# Editing a nanobody against ENPP4

A lysine stood out on this face of human ENPP4, an ectonucleotide pyrophosphatase/phosphodiesterase. It projected from a helix into the starting nanobody, where acidic side chains met its charge and aromatic rings lay against it.

Target sequence: LPPKLLLVSFDGFRADYLKNYEFPHLQNFIKEGVLVEHVKNVFITKTFPNHYSIVTGLYEESHGIVANSMYDAVTKKHFSDSNDKDPFWWNEAVPIWVTNQLQENRSSAAAMWPGTDVPIHDTISSYFMNYNSSVSFEERLNNITMWLNNSNPPVTFATLYWEEPDASGHKYGPEDKENMSRVLKKIDDLIGDLVQRLKMLGLWENLNVIITSDHGMTQCSQDRLINLDSCIDHSYYTLIDLSPVAAILPKINRTEVYNKLKNCSPHMNVYLKEDIPNRFYYQHNDRIQPIILVADEGWTIVLNESSQKLGDHGYDNSLPSMHPFLAAHGPAFHKGYKHSTINIVDIYPMMCHILGLKPHPNNGTFGHTKCLLVDQWCI

Starting nanobody: EVQLVESGGGLVQPGGSLRLSCAASGFTFDDYAMSWVRQAPGKGLEWVADIYQDGSEKYYVDSVKGRFTISRDNAKKSLYLQMNSLRAEDTAVYYCAKESYDILTGYRFDYRGQGTLVTVSS

Structure prediction before any mutation:
Amino acid sequence: LPPKLLLVSFDGFRADYLKNYEFPHLQNFIKEGVLVEHVKNVFITKTFPNHYSIVTGLYEESHGIVANSMYDAVTKKHFSDSNDKDPFWWNEAVPIWVTNQLQENRSSAAAMWPGTDVPIHDTISSYFMNYNSSVSFEERLNNITMWLNNSNPPVTFATLYWEEPDASGHKYGPEDKENMSRVLKKIDDLIGDLVQRLKMLGLWENLNVIITSDHGMTQCSQDRLINLDSCIDHSYYTLIDLSPVAAILPKINRTEVYNKLKNCSPHMNVYLKEDIPNRFYYQHNDRIQPIILVADEGWTIVLNESSQKLGDHGYDNSLPSMHPFLAAHGPAFHKGYKHSTINIVDIYPMMCHILGLKPHPNNGTFGHTKCLLVDQWCI
Amino acid sequence: EVQLVESGGGLVQPGGSLRLSCAASGFTFDDYAMSWVRQAPGKGLEWVADIYQDGSEKYYVDSVKGRFTISRDNAKKSLYLQMNSLRAEDTAVYYCAKESYDILTGYRFDYRGQGTLVTVSS
Repeated sequence: LPPKLLLVSFDGFRADYLKNYEFPHLQNFIKEGVLVEHVKNVFITKTFPNHYSIVTGLYEESHGIVANSMYDAVTKKHFSDSNDKDPFWWNEAVPIWVTNQLQENRSSAAAMWPGTDVPIHDTISSYFMNYNSSVSFEERLNNITMWLNNSNPPVTFATLYWEEPDASGHKYGPEDKENMSRVLKKIDDLIGDLVQRLKMLGLWENLNVIITSDHGMTQCSQDRLINLDSCIDHSYYTLIDLSPVAAILPKINRTEVYNKLKNCSPHMNVYLKEDIPNRFYYQHNDRIQPIILVADEGWTIVLNESSQKLGDHGYDNSLPSMHPFLAAHGPAFHKGYKHSTINIVDIYPMMCHILGLKPHPNNGTFGHTKCLLVDQWCI
Repeated sequence: EVQLVESGGGLVQPGGSLRLSCAASGFTFDDYAMSWVRQAPGKGLEWVADIYQDGSEKYYVDSVKGRFTISRDNAKKSLYLQMNSLRAEDTAVYYCAKESYDILTGYRFDYRGQGTLVTVSS
């Protein structure tokens, strides 16, 4: 039988939530599988870029989904919630579900994972749901398990996406212990439901399951605002993205815009594109704007008024608060093994190995994850 | 077009009670979580309470727990906030808000009304 893999993302699940809150169901999952305590994600630490990095193994500059809001200067296209389904944006990489379903006698299924309702290289996931945040976790799980159990050719790779704890993290902030405890308990219950459903359908023993996330969350405050309007007139630039990484397209001389912004706040770094730190791997794509502003952790860039968010993400990917975790269970994985850190781009070559797929060129390092796998010699 | 119309504000003495109402139209009310948010004079917007689509779960900011109760009537497309044991620091404009989560922009209050002023003063 071909190996099968279910990849699950709970958006905005900060790595240290695991040690600071109770997760009986997730802890049972980990006990019988593996845990990676910190996953170092890609900069910027936003949802679409990091979900695409997981499934392509590429840094954002290489896969082309460089933010949740983008502008392509060559084609004059804007990426937004009304235009995120244009294949143009996604075609700079080949995600693992495309590679998988092009194999003989294989198909792929998706419940809401970013990009899976888009035809990428003229190929859309064999089974998918159009994105709709109002669809319950139970319905998403019902579709995924139905496809895993009843499809011909068989579904060998499936994805499932859930919006929490990201939504609540933005609303309450990660420091709100009472509200976050309640939210995280519900997520643990959903993980319990997932495992129980897989067992009841006879899928559990032969299915590899990865539970991970795209990024964490840090606390914001009305006391930590950077007012961009106090530093520069709107007429000098087009704003492509605002906070915590602002993407600035100058309307006048770039150096003049840079000089107006350079001393705006001690809590914000201002970069010309060529000066973006190399460690970000965030420079070599036309969708990255000529000037970016990177707020310090917990600071919010605003135009003229207060922010409604009490938590946010998108900050420097070296920050522990931006890191998610990874847990996995199944025939490919050891039982009871804990690993400290991997890079988020490492997940792709590991998944390709599990599925017996030839990975496309990527930025991941298989050696970083091989100790998680039973078929590898771990030194 | 989404419309949210708040009412029930007014002047009240400390320890008193008020009940705020919000009439909603222009969207499928039962599909969305709803919130009360407030803005005190000279302050930023503060989330106060929210309630799930079906009314099954309710959440409050710590400063109002035990004193305020959020509720909704989906048949009447109405949201309520019962405010008891009011204090001077509860003085604010209170807004009814439709919540949304967008995978690109994250959580936000998608739309809010004009607000209703609550003044707690002796």

Numbering runs sequentially along each chain and follows no antibody scheme. All structures and binding effects here were computed, not measured.

That lysine, target K171, paired with binder D50 and E99. The binder's CDR2 lay along target Y172, R182 and K186. Its CDR3 placed I103 in an aromatic pocket formed by target F48, P114, Y131 and Y161, and L104 beside target F79, D81 and D84. Each variant was compared with the reference, meaning the best design up to that point.

## 1. F109->H

In the F109->H variant, the predicted interaction with the target was preserved. This CDR3 phenylalanine had only grazed target Q308, so there was probably little to lose. The histidine variant could not be placed reliably, leaving its contacts unknown, and the starting design remained the reference.

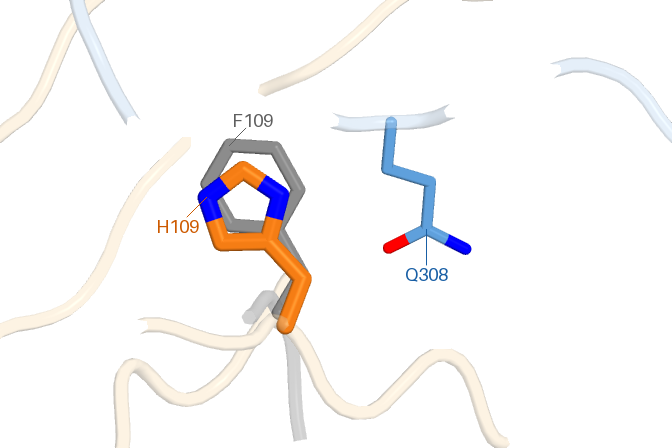
F109->H beside target Q308, with the old side chain in gray, the new one in orange and the target in blue. Here and below, any dashes link polar atoms that lie close in one sampled model; the text follows the consensus of the predictions, so the two can differ.

## 2. R108->E

With R108->E in place, the binder was expected to bind about as well as before. Neither side chain at this CDR3 position held a steady contact with the target, which may explain why even a charge reversal passed unnoticed. The edit was not kept.

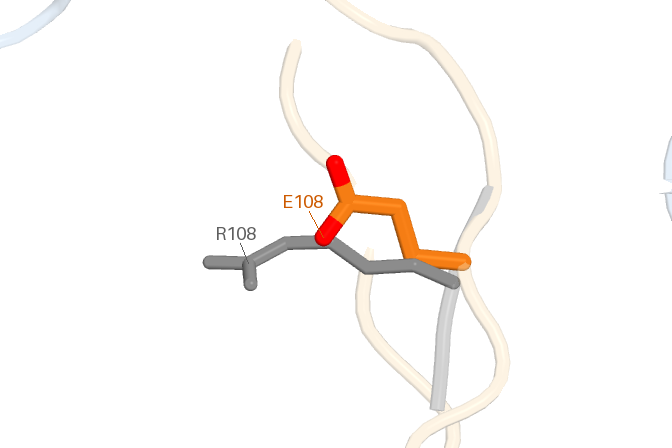
R108->E, with no target residue near enough to be drawn.

## 3. R108->S + F109->W

Under R108->S + F109->W, the computed affinity moved upward, and this became the reference. Binder S108 stayed clear of the target, while W109 rested against target Q308, which phenylalanine had hardly reached. Binder Y59 also picked up target N179. The larger ring plausibly helped, although the two edits were not tested separately.

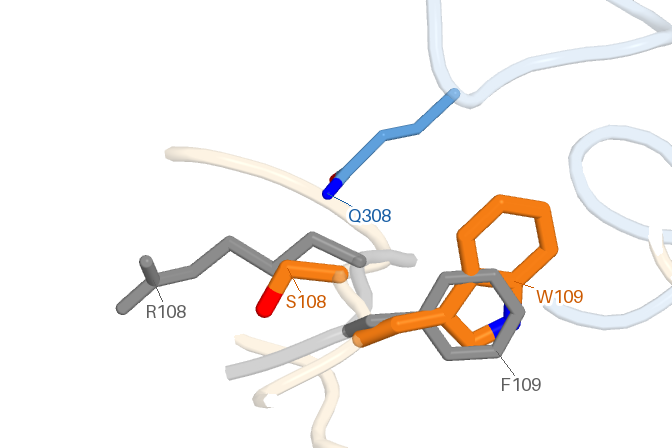
R108->S + F109->W, shown with target Q308.

## 4. K58->D + Y59->E + L104->W

K58->D + Y59->E + L104->W seemed to hurt predicted binding badly, and the reference stood. In CDR2, the K58 backbone had hydrogen-bonded to target R182, and Y59 had lain across target Y172, N179 and R182. In CDR3, L104 had fitted among target F48, N68, F79, S80, D81 and D84.

No dependable pose emerged for the variant. Glutamate may have been a poor substitute for the flat tyrosine ring, or tryptophan too bulky for the leucine's place, but the blame could not be assigned.

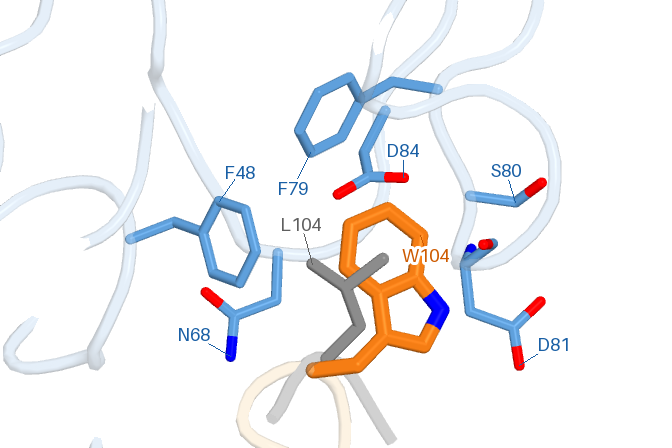
L104->W among target F48, N68, F79, S80, D81 and D84.

## 5. A33->S + D102->N + W109->F + Y111->H

Introduced together, A33->S + D102->N + W109->F + Y111->H were a large improvement for modelled binding and were carried forward. Binder D102 in CDR3 had sat close to target D81, acid against acid. Asparagine kept roughly the same shape without the charge, and it both touched and hydrogen-bonded to D81.

Relief of that repulsion was the likeliest explanation, though it was not isolated. Binder position 33 in CDR1 had no steady contact either way, and positions 109 and 111 let go of target Q308, so that packing appeared dispensable. Elsewhere, framework K65 gained a salt bridge to target D176, and binder Y101 lost a backbone hydrogen bond to target S133.

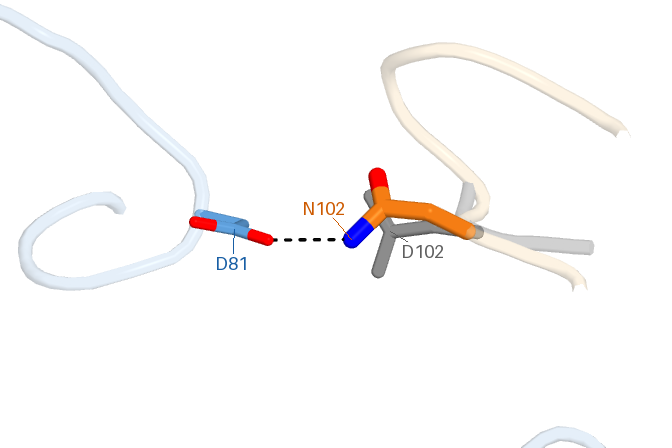
D102->N next to target D81.

## 6. E57->Q + Y59->N + E99->Y + L104->N

In silico, the affinity of the E57->Q + Y59->N + E99->Y + L104->N variant fell far below that of the reference, and it was discarded. The edits removed the charges that paired binder E57 with target R182 and K186, and binder E99 with target K171. They also put small amides where Y59 had covered the target's helical surface and L104 had met target F48 and F79. The new pose was too uncertain to read, so any of these losses could have contributed.

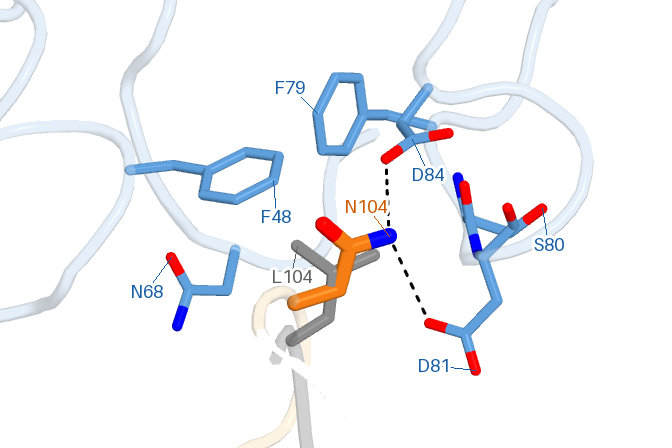
L104->N with target F48, N68, F79, S80, D81 and D84.

## 7. D50->Q + Y52->W + E57->Y + Y101->F + I103->W

In the D50->Q + Y52->W + E57->Y + Y101->F + I103->W variant, the predicted interaction was greatly weakened, and the reference was retained. In CDR2, D50 had bonded to target K171 and Y172, Y52 to K186, and E57 to R182 and K186. In CDR3, Y101 had leaned on target E163 and A167, and I103 had occupied the aromatic pocket.

Removing two acids from opposite a basic surface was a plausible cause. Without a trustworthy pose, however, none of the five edits could be judged individually.

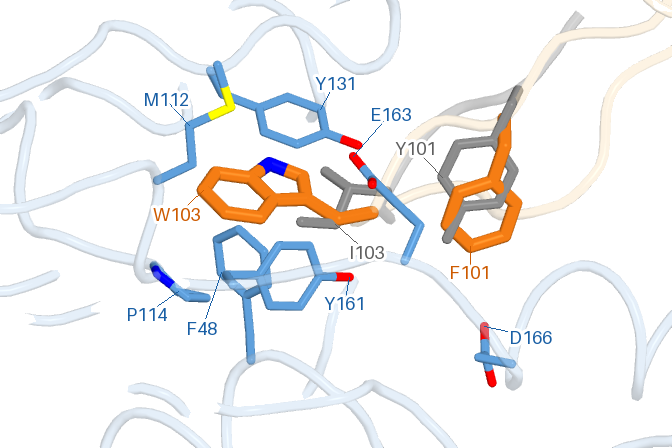
Y101->F + I103->W with target F48, M112, P114, Y131, Y161, E163 and D166.

## 8. S33->A + G106->D + H111->Y

With S33->A + G106->D + H111->Y in place, the binder was expected to bind far worse, and the variant was dropped. Binder positions 33 and 111 made no steady contact before or after, so suspicion fell on D106 in CDR3. It reached target H170 and formed a salt bridge with K309, but also came close to the target acids D166 and D312. That repulsion, perhaps with the loss of glycine's flexibility, may have outweighed the new pairing. Binder E57 and K58 also lost their bonds to target R182.

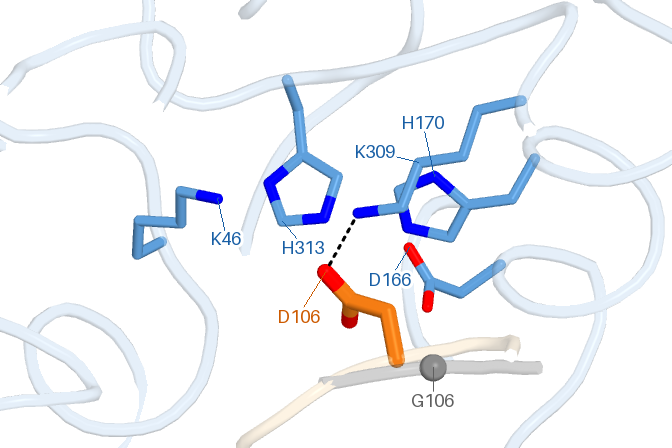
G106->D amid target K46, D166, H170, K309 and H313.

## 9. S33->A + Y52->W + I103->W + L104->K + Y107->F

Introduced as a set, S33->A + Y52->W + I103->W + L104->K + Y107->F improved predicted binding and gave a new reference. Binder W103 kept the isoleucine's contacts with target F48, Y131 and Y161 and extended to M112, W113 and P114. Binder K104 still lay against target F48 and F79 and kept the backbone hydrogen bond to N68, while adding salt bridges to D81 and D84. Lysine, a hydrocarbon stem with a positive tip, seemed well matched to that mix of rings and acids.

Binder W52 stayed against target K186 but moved its hydrogen bond to Y172. Binder F107 kept target K171 and lost A167, binder N102 lost its hydrogen bond to target D81, and A33 stayed out of contact. No single edit could take the credit, but W52 and W103 had both appeared in variant 7, so they were unlikely to have caused that drop by themselves.

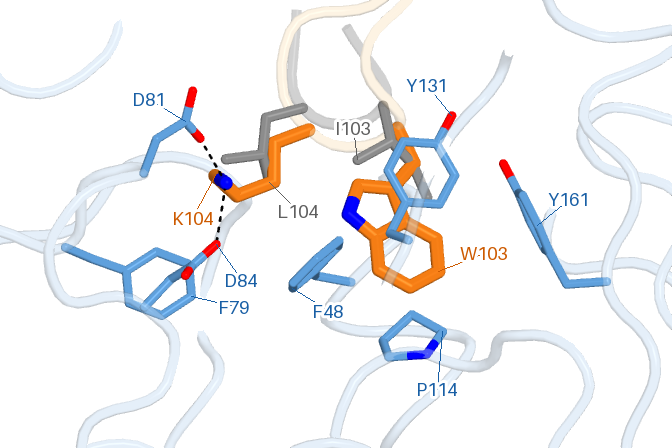
I103->W + L104->K with target F48, F79, D81, D84, P114, Y131 and Y161.

## 10. F107->W

In silico, the F107->W variant's affinity was on par with the reference, which stayed unchanged. Phenylalanine had rested on target K171, and tryptophan spread onto H170, Q308 and K309 as well. The contacts did not explain why the broader footprint brought no gain.

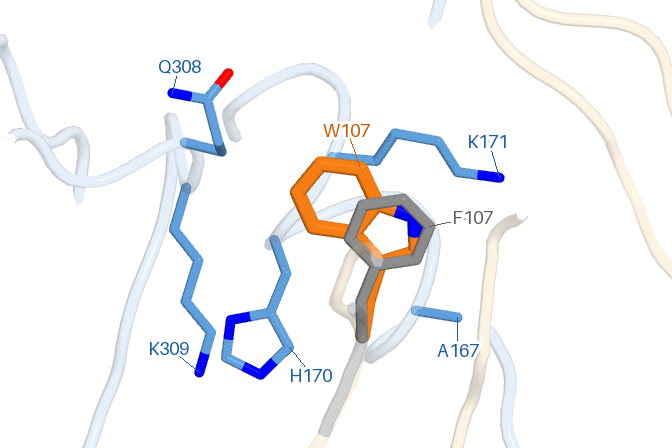
F107->W near target A167, H170, K171, Q308 and K309.

## 11. K104->Q + T105->R + F107->Y

In the K104->Q + T105->R + F107->Y variant, the modelled interaction was preserved. Binder Q104 gave up the salt bridges but stayed against target F48 and F79 and hydrogen-bonded to the backbone of N68 and D81. Binder T105 had only brushed target K309, whereas R105 paired with D81, possibly making up for the charge lost next door. Binder Y107 remained on target K171. None of the edits was kept.

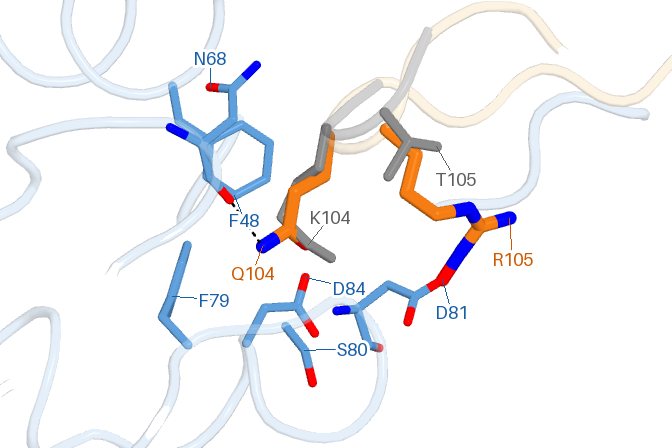
K104->Q + T105->R with target F48, N68, F79, S80, D81 and D84.

## 12. F109->Y

With F109->Y in place, the binder was predicted to bind about the same, and the reference held. Binder F109 by now lay against target Q308, and tyrosine did likewise, with no target bond for its hydroxyl. Small shifts elsewhere may have cancelled out: binder W47 and F107 gained target L310 and H170 respectively, while binder D50 and E99 sat less snugly against target K171.

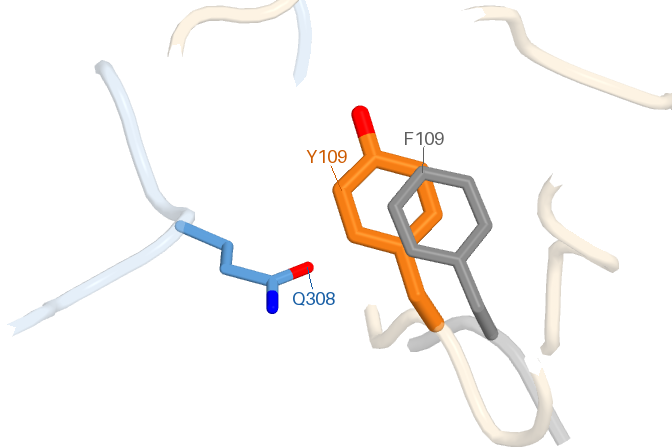
F109->Y beside target Q308.

## 13. W103->Y + T105->R

Under W103->Y + T105->R, the computed affinity hardly moved, and neither edit was carried forward. Binder Y103 stayed in the pocket, giving up target M112 and W113 but hydrogen-bonding to K85. Binder R105 again exchanged a glancing contact with target K309 for a salt bridge to D81. These polar gains may have balanced the smaller ring's lost packing.

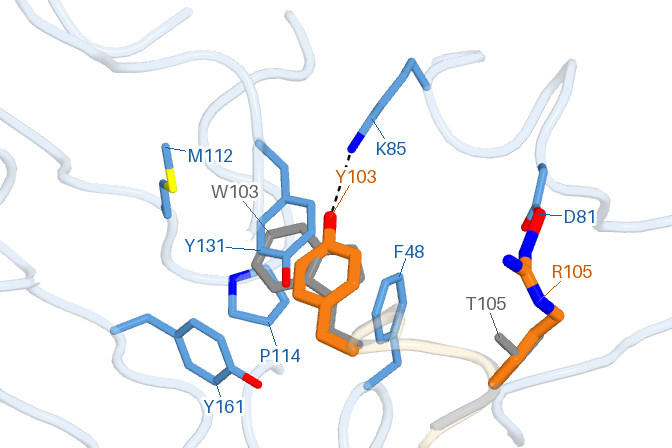
W103->Y + T105->R with target F48, D81, K85, M112, P114, Y131 and Y161.

## 14. K98->R + F109->Y

K98->R + F109->Y seemed to help predicted binding, and the variant became the reference. Binder position 98, at the base of CDR3, held no steady target contact with either side chain. Binder Y109 stayed on target Q308, and F107 gained target H170.

Since F109->Y alone had been neutral in the same background, the gain pointed to R98, by itself or together with Y109. The contacts did not explain it, though an indirect effect on the loop's shape was conceivable.

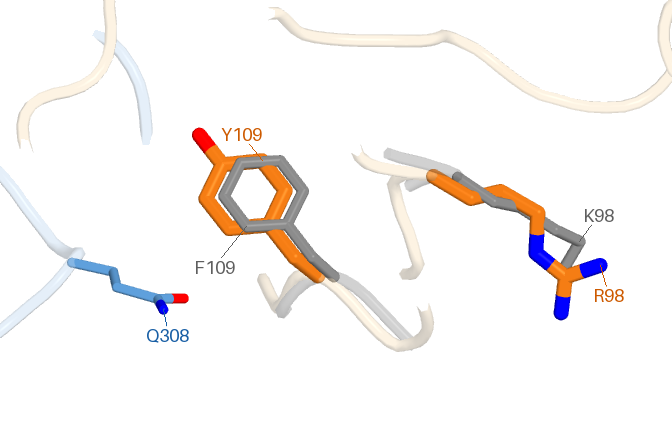
K98->R + F109->Y, shown with target Q308.

## 15. R98->K + W103->Y + Y109->F

Introduced into this binder, R98->K + W103->Y + Y109->F were a slight setback for predicted binding and were not kept. Two of the edits undid the previous step, and binder F109 lost touch with target Q308. Binder Y103 again surrendered target M112 and W113, while hydrogen-bonding to K85 and, through its backbone, to Y131. Binder K104 also lost its salt bridge to target D84. The reversals alone might have accounted for so small a decline.

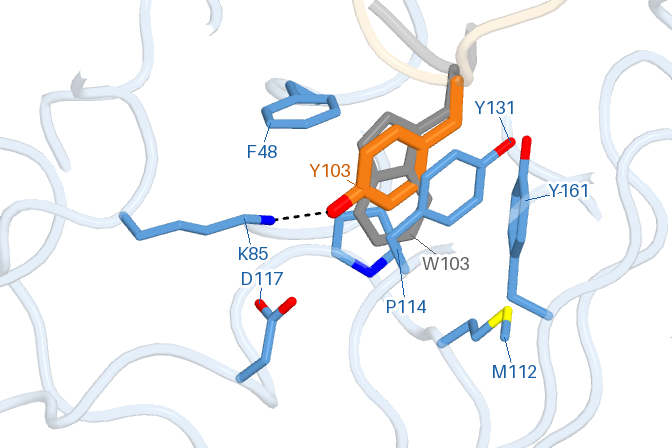
W103->Y among target F48, K85, M112, P114, D117, Y131 and Y161.

## 16. D50->K + Y59->Q

In silico, the D50->K + Y59->Q variant's affinity declined sharply relative to the reference, which was retained. Binder D50 had paired with target K171 and hydrogen-bonded to Y172, and a lysine there would have set one positive charge against another. Glutamine at binder position 59 removed the ring that had covered target Y172, N179, R182 and V183. Either edit could have done the damage, and the variant settled into no reliable pose.

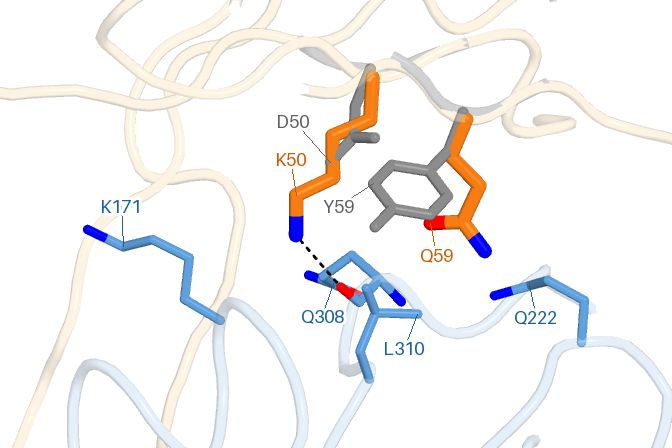
D50->K + Y59->Q, with the old binder superposed on the new pose, near target K171, Q222, Q308 and L310.

## The final design and what this target wants

The best design was variant 14, with a confidently modelled interface and far better predicted binding than the start. It carried Y52->W + K98->R + D102->N + I103->W + L104->K + Y107->F + R108->S + F109->Y + Y111->H.

Final nanobody: EVQLVESGGGLVQPGGSLRLSCAASGFTFDDYAMSWVRQAPGKGLEWVADIWQDGSEKYYVDSVKGRFTISRDNAKKSLYLQMNSLRAEDTAVYYCARESYNWKTGFSYDHRGQGTLVTVSS

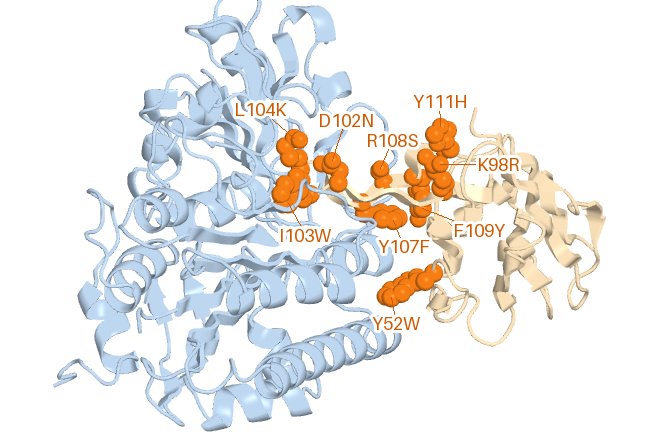
The whole final complex, with the target in pale blue, the binder in pale orange and the side chains that differ from the start as orange spheres.

Along the target's helices, the predictions favored acids at binder positions 50 and 99 for target K171, an acid at 57 for target R182 and K186, and tyrosine at 59 across target Y172, N179, R182 and V183. Every variant that disturbed this group fared far worse, although each carried several edits.

In CDR3, they favored a large aromatic at 103 for the pocket, with tryptophan in the best design and tyrosine close to it. Near target D81 and D84 they favored neutral or positive side chains: asparagine at 102 and lysine at 104, or glutamine at 104 with arginine at 105. Binder positions 107 and 109 accepted several aromatic rings with little difference.

The predictions argued against acids at binder positions 102 and 106, which faced target acids, and against a positive charge at 50. Tryptophan and asparagine at 104 were also suspect, though they appeared only alongside the loss of Y59. Overall, they favored a binder that filled the aromatic pocket, offered acids to the basic patch from target K171 to K186, and kept acids away from target D81, D166 and D312.